The binder covers a surface of a bacterial growth inhibitor where several strands meet their neighbouring loops, and where nonpolar side chains lie among lysines, arginines and small polar residues.

The target had the sequence: MLPTMNFDFGQVVLVPFPFTNQNAQKKRPSVVISSQDYNTARPDLILIAVTSQVRTPLLFGEMMIADWQAAGLLKLSVIKPVITTIQKDLVIRQLGELAPSDRQSLNNLLLLLLAESGDNG

The starting design, a 91-residue minibinder, had the sequence: SEEELLEKLLKLLENFEKEQFEEISELVLEIAKERGLDIEVMDDDWYAYYDKKTDSIIWYDEEDGKYVLEEGGKTEKLTAEEFIEKFILAQ

A model of the two together, with the target as the first chain:
């Protein structure tokens, strides 16, 4: 029986990130971007990566997390456009959730990255 | 020996430099393996360790020059010796 962890868009989770080639014990924060319907229906989550390597100017597809403390992060952080899926039972810990303004910014970022572009952008 | 590893770790923790985080992490993981601890290193320059058994995170707070241990939603500021005593040895 799976843990009864409640996953929603904008939650920040600690996960084993599958593309790191370093020590298997290294983990990183990520943000849940899958919808409630997805999370209810499937055994996996869709995540977008978070990094503390803050460099300016940000590259296209990156966004600053304005309220990283509310998100349960340890320092200034950037969402980067690295998207993957992971099984729910591999989530190590829920760290927090994005503040409402950061959730809105992330929503806009995902529309920019993934949605078919409109005439007025 | 474990004592030699702990002395090296203490020295590095007392004078934390982000450039030495990988060396610090190697010591932490080696001691963790010997003691049966379940510690994860937080990647991408987070400079933090997560203990799965206690559900605690420890990291370096540059503003205070101290370590911060978060457990059960509460935080406590620690010296380098207290890092070792509470995060490593108290398991």
């Amino acid at each position: 029986m799976l843990p009864t962890m409640n996953f929603d868009f904008g939650q920040v989770v600690l996960v084993p990130f599958p593309f790191t080639n370093q020590n298997a014990q290294k983990k990183r924060p990520s943000v849940v971007i899958s919808s409630q319907d997805y999370n209810t229906a499937r055994p996996d989550l869709i995540l977008i990566a978070v990094t503390s390597q803050v460099r300016t100017p940000l590259l296209f597809g990156e966004m600053m997390i304005a309220d990283w403390q509310a998100a349960g992060l340890l320092k200034l952080s950037v969402i980067k456009p690295v998207i993957t899926t992971i099984q729910k039972d591999l989530v190590i810990r829920q760290l927090g959730e994005l503040a409402p303004s950061d959730r809105q910014s992330l929503n806009n970022l995902l529309l920019l990255l993934l949605a078919e572009s409109g005439d007025n952008g | 020996s474990e004592e030699e590893l702990l002395e090296k770790l203490l020295k590095l923790l007392e004078n934390f430099e982000k450039e030495q985080f990988e060396e610090i992490s190697e010591l932490v993981l080696e001691i963790a393996k010997e003691r049966g601890l379940d510690i994860e290193v937080m990647d991408d320059d987070w400079y933090a360790y997560y203990d799965k058994k206690t559900d605690s995170i420890i990291w370096y707070d540059e503003e205070d020059g101290k370590y911060v241990l978060e457990e059960g939603g509460k935080t406590e500021k620690l010296t380098a010796e207290e890092f070792i005593e509470k995060f490593i040895l108290a398991q």

Every structure and every effect on binding described here was computed, and none was measured. Each variant was compared with the working design, the best sequence up to that point, and its mutation was carried forward only if predicted binding improved.

The Ile57→Val variant was predicted to bind worse than the starting design. Ile57, in the binder's third strand, lay against target Leu74 and Arg93. Valine keeps the branching but is one carbon shorter, so it may have reached them poorly, although no reliable complex was obtained to show this.

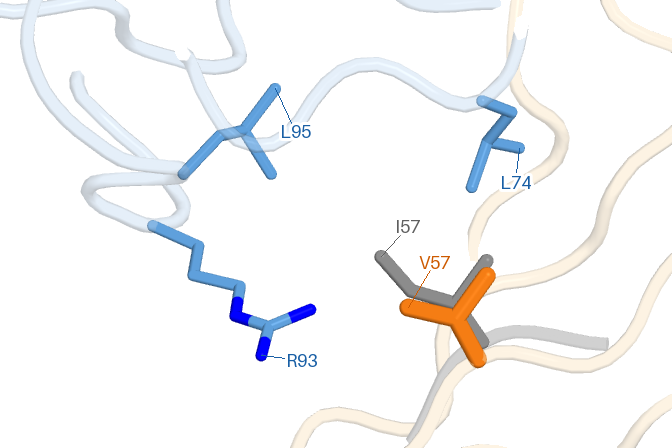
Ile57→Val is shown with the old side chain in gray, the new one in orange and target Leu74, Arg93 and Leu95 in blue. The close-ups each come from a single predicted structure, whose polar contacts are dashed; only those that persist from model to model count as bonds in the text.

Ile57→Ala lowered predicted affinity as well. The binder could not be placed with confidence, but a lone methyl group would presumably give up most of the nonpolar contact with target Leu74 and Arg93.

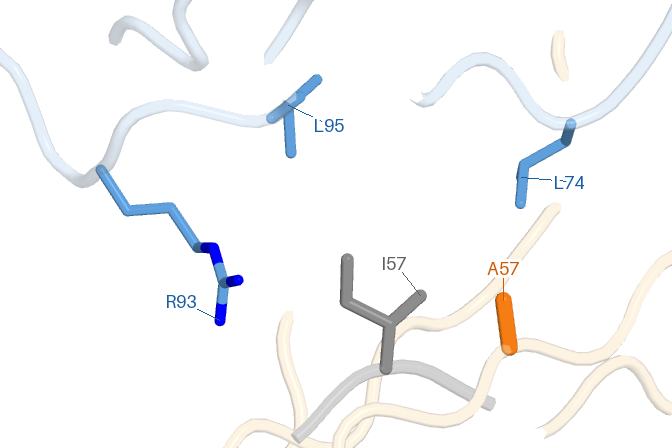
Ile57→Ala is shown beside target Leu74, Arg93 and Leu95.

With Val41→Trp, in the binder's first strand, predicted affinity fell. Val41 touched target Lys26, and its backbone hydrogen-bonded to those of target Gln25 and Lys27. A bulky indole may hinder so close an approach of the main chains, though the variant's position remained uncertain.

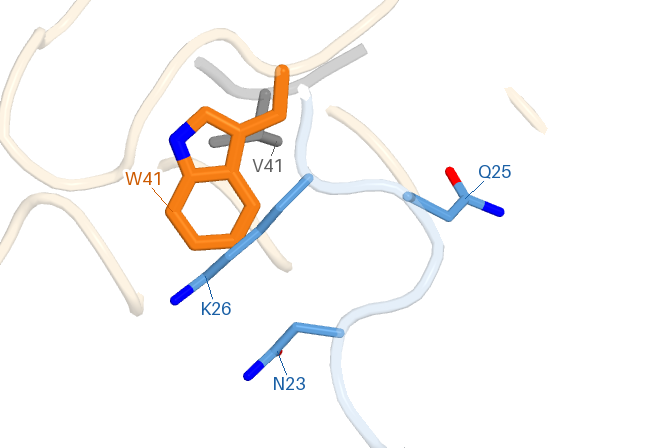
Val41→Trp is shown with target Asn23, Gln25 and Lys26.

Asp55→Gly, in the third strand, was predicted to bind worse and gave no dependable complex. Asp55 had rested against target Arg93 and formed a salt bridge with it. Glycine removes the charge and can also loosen a strand, and either could account for the decline.

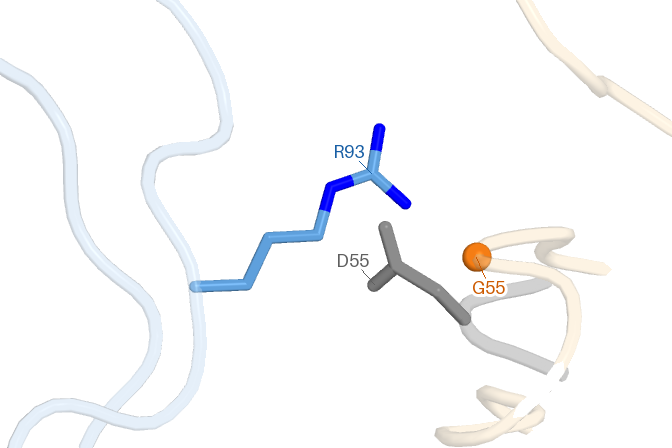
Asp55→Gly is shown next to target Arg93.

Trp46→Asn caused a large fall in predicted affinity. From the loop after the binder's first strand, Trp46 contacted target Pro29, Val50, Thr51, Ser52, Leu73, Leu74 and Lys75. No clear binding mode emerged for the variant, plausibly because a small polar amide cannot fill this broad site.

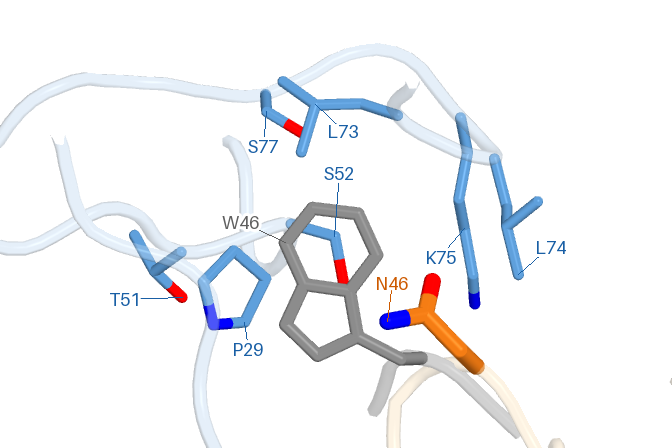
Trp46→Asn is shown among target residues including Pro29, Ser52 and Leu74.

Trp46→Phe left predicted affinity about the same and was not carried forward. The smaller ring lost target Val50 and Leu73 but kept the other contacts. Its backbone gained a hydrogen bond to target Ser52, and binder Asp44 met target Thr51. A single aromatic ring thus appeared sufficient.

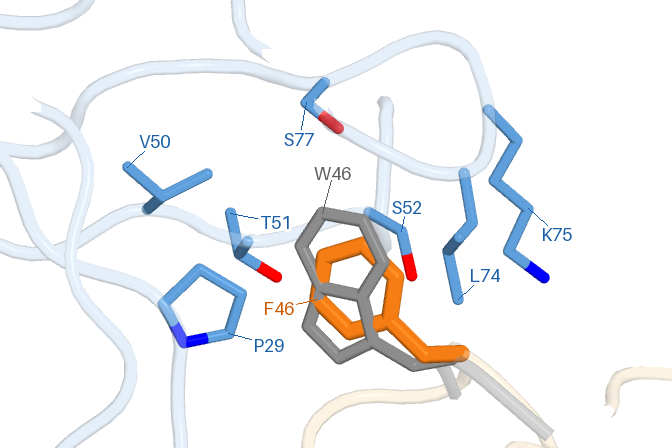
Trp46→Phe is shown with target Pro29, Val50, Thr51, Ser52 and their neighbours.

The Glu70→Phe variant, altered in the fourth strand, was predicted to bind far worse. Glu70 had formed a salt bridge with target Arg93, which phenylalanine cannot do. Without a trustworthy structure of the variant, it was unclear whether that loss alone explained so large an effect.

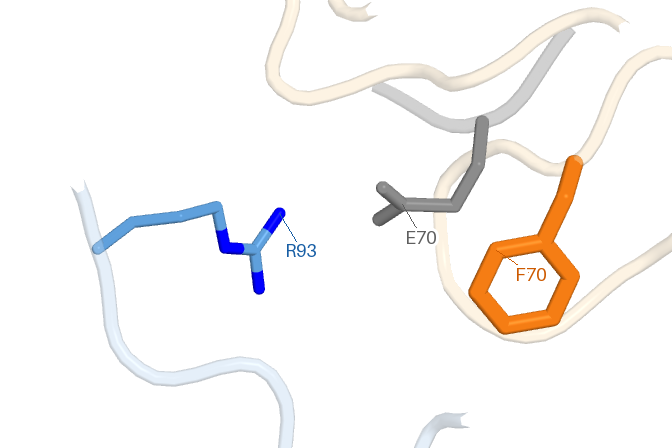
Glu70→Phe is shown beside target Arg93.

With Trp46→Pro, predicted affinity fell sharply, and the binder's placement became uncertain. Proline offers no aromatic face to target Pro29 and Leu74, and its constrained backbone may also have distorted the binder's loop.

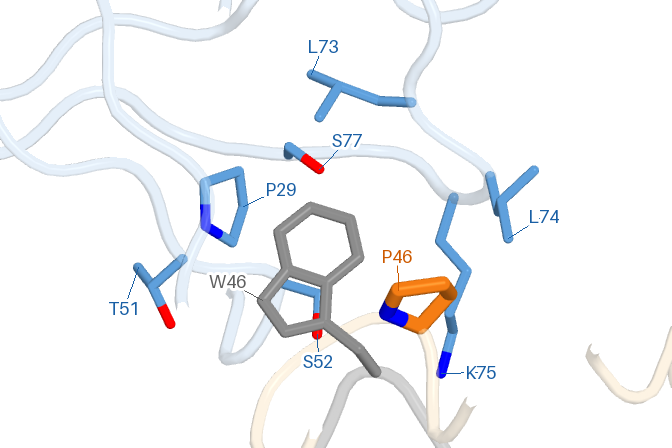
Trp46→Pro is shown among target residues including Pro29, Leu74 and Lys75.

Glu40→His, in the first strand, raised predicted affinity and entered the working design. Histidine stayed against target Lys27, replacing the glutamate's salt bridge with a hydrogen bond. Elsewhere, the backbone of binder Trp46 gained a hydrogen bond to target Ser52, while binder Asp44 lost its salt bridge to target Arg28. These exchanges did not clearly explain the gain, but they suggested that position 40 needed no negative charge.

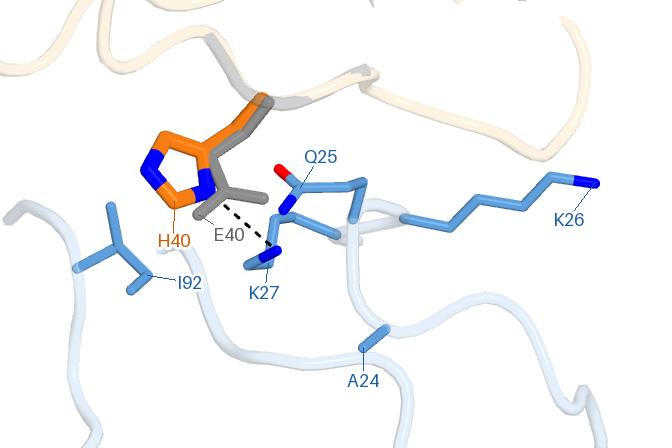
Glu40→His is shown with target Ala24 to Lys27 and Ile92.

Met42→Leu was predicted to bind worse than this new working design. Met42, in the same loop as Trp46, reached target Leu14, Pro29 and Leu74, whereas leucine touched only Leu14 and Lys27. Binder Trp46 also lost contact with target Val50 and Thr51, and the backbone of binder Asp45 lost its hydrogen bond to target Ser52. The shorter, branched side chain apparently seated the loop less well.

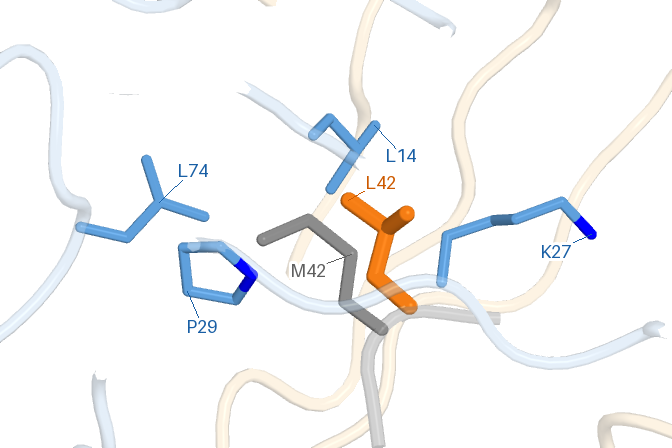
Met42→Leu is shown with target Leu14, Lys27, Pro29 and Leu74.

Ile57→Gln lowered predicted affinity greatly and yielded no reliable complex. In the working design, Ile57 leaned on target Leu74. A polar amide is a poor partner for leucine, and together with the valine and alanine results this suggested that both size and nonpolar character mattered.

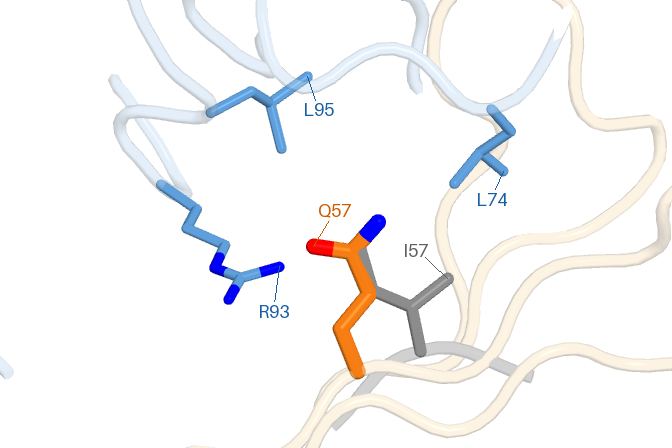
Ile57→Gln is overlaid on the earlier design's pose, beside target Leu74, Arg93 and Leu95.

The loop mutation Asp45→Asn was predicted to make binding far worse. Asp45 lay against and hydrogen-bonded to target Gln53, while its backbone bonded to target Ser52 and Lys75. Asparagine has nearly the same shape, which points to lost charge or altered hydrogen bonding, although the variant's own contacts could not be established.

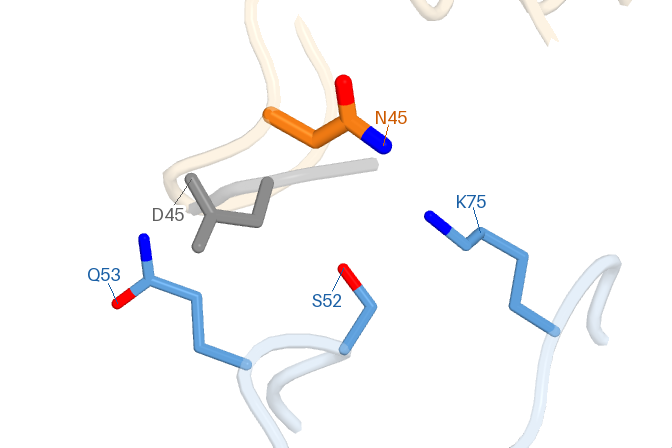
Asp45→Asn is shown with target Ser52, Gln53 and Lys75.

For Leu29→His, in the binder's second helix, predicted affinity fell steeply, and no well-defined complex resulted. Leu29 had touched only target Gln25, which hardly explains the effect. The more polar histidine may instead have disturbed the binder's own packing.

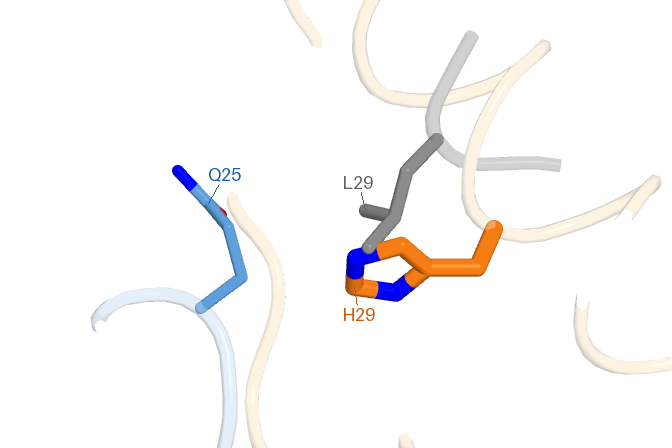
Leu29→His is overlaid on the earlier design's pose, next to target Gln25.

Tyr50→Phe, in the second strand, was predicted to bind worse. Tyr50 sat against target Leu14, Ile92 and Arg93, and the variant could not be positioned reliably. Only the hydroxyl was removed, so it seemed to matter, although no hydrogen bond to the target accounted for its role.

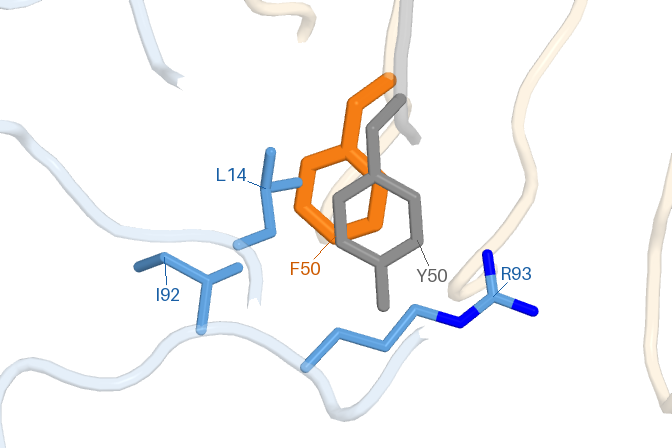
Tyr50→Phe is shown with target Leu14, Ile92 and Arg93.

Tyr50→Leu brought a large fall in predicted affinity, again without a convincing complex. Leucine lacks both the hydroxyl and the flat ring, and probably could not span target Leu14, Ile92 and Arg93 as tyrosine did.

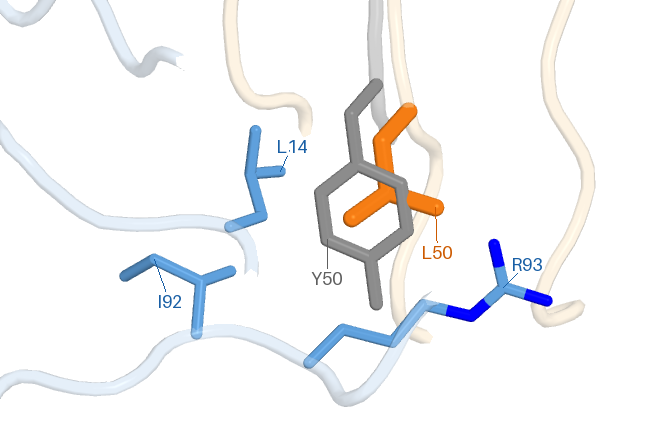
Tyr50→Leu is shown beside target Leu14, Ile92 and Arg93.

The Trp46→Tyr variant was predicted to bind better, and Tyr46 joined His40 in the working design. Tyrosine kept contact with target Pro29, Thr51, Ser52 and Lys75, gave up Val50, Leu73 and Leu74, and hydrogen-bonded to target Ser77. Binder Asp44 regained its salt bridge to target Arg28 but lost hydrogen bonds to target Thr51 and Gln53. Since phenylalanine had been neutral, albeit before His40 was present, the hydroxyl was a likely source of the gain.

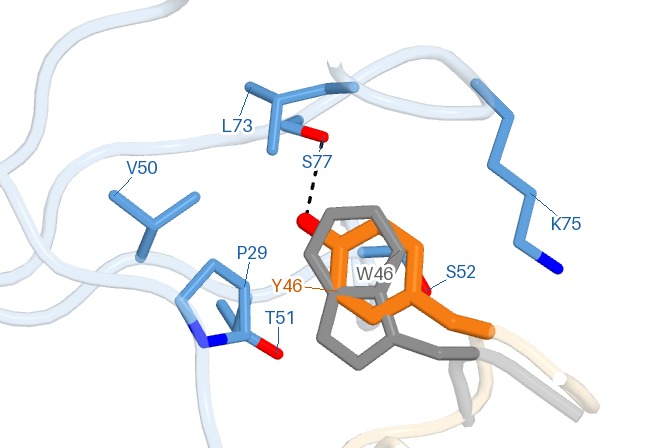
Trp46→Tyr is shown among target residues including Pro29, Ser52, Lys75 and Ser77.

With Met42→Phe, predicted affinity rose greatly, and the mutation was carried forward. Methionine by then touched only target Leu14 and Leu74, whereas phenylalanine also reached Pro29 and Leu95, apparently filling this nonpolar patch more completely. Binder Tyr46 gained a hydrogen bond to the backbone of target Ser52, and binder Ile57 gained contact with target Leu74. Binder Leu29 and Val41 both lost their contacts with target Gln25, which therefore seemed dispensable.

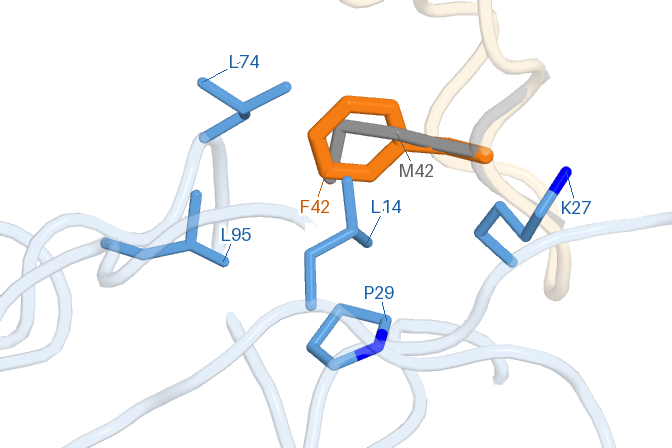
Met42→Phe is shown with target Leu14, Lys27, Pro29, Leu74 and Leu95.

Phe42→Ile lowered predicted affinity. Of the ring's partners, isoleucine retained only target Leu14, and the contacts just gained by binder Tyr46 and Ile57 disappeared. As with leucine, hydrophobicity without sufficient reach appeared inadequate here.

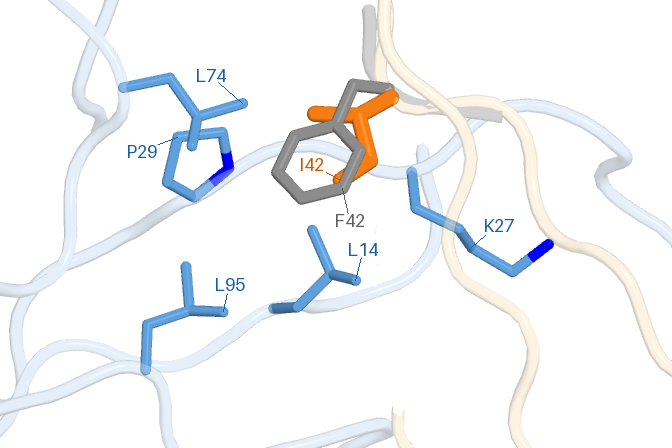
Phe42→Ile is shown beside target Leu14, Lys27, Pro29, Leu74 and Leu95.

Tyr50→Met was predicted to bind worse. Methionine preserved the contacts with target Leu14, Ile92 and Arg93, and binder Glu70 recovered a salt bridge to Arg93 that the working design lacked. The contacts did not explain the decline, though a flexible chain may fit less snugly than tyrosine.

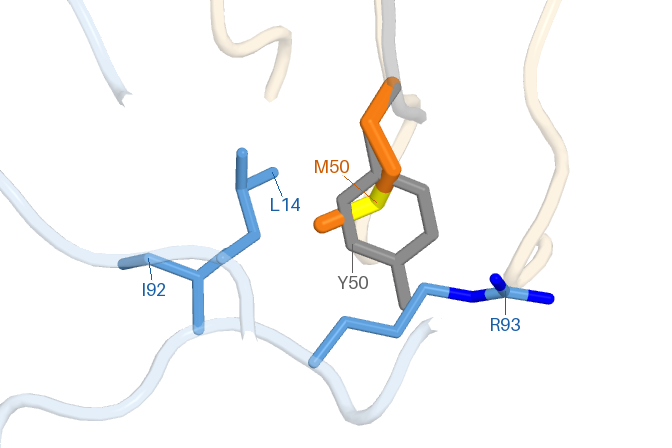
Tyr50→Met is shown with target Leu14, Ile92 and Arg93.

The best design overall carried Glu40→His/Met42→Phe/Trp46→Tyr. Its interface was modelled with confidence, and it was predicted to bind far better than the starting design.

Its sequence was: SEEELLEKLLKLLENFEKEQFEEISELVLEIAKERGLDIHVFDDDYYAYYDKKTDSIIWYDEEDGKYVLEEGGKTEKLTAEEFIEKFILAQ

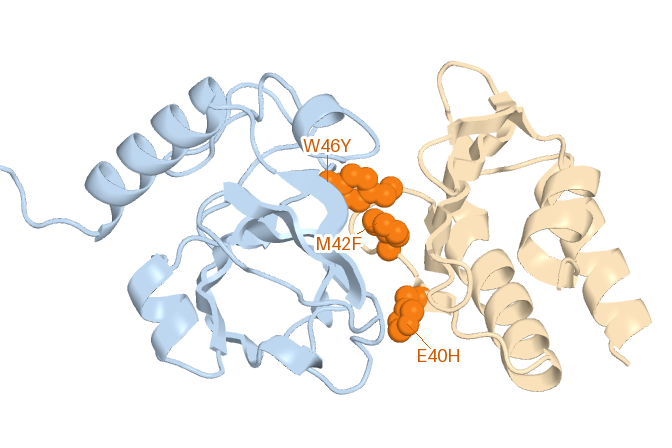
The whole final complex is shown with the target in pale blue, the binder in pale orange and the side chains that differ from the start as orange spheres.

Taken together, the predictions favored an interface carried by binder positions 40 to 46. Histidine at 40 and the backbone of a compact valine at 41 hydrogen-bonded to target Lys27. Phenylalanine at 42 covered target Leu14, Pro29, Leu74 and Leu95, while tyrosine at 46 combined aromatic packing with hydrogen bonds to target Ser52 and Ser77. Between them, aspartates at 44 and 45 engaged target Arg28 and Gln53, respectively. On the adjoining strands, the preferred residues were tyrosine at 50, aspartate at 55 opposite target Arg93, and isoleucine at 57 against target Leu74.

The predictions disfavored tryptophan at 41, branched aliphatic side chains at 42, asparagine or proline at 46, smaller or polar residues at 57, and every tested replacement of Tyr50. They also argued against removing the acids at 45, 55 and 70 or placing histidine at 29, even though binder Leu29 and Glu70 made no contact with the target in the final model.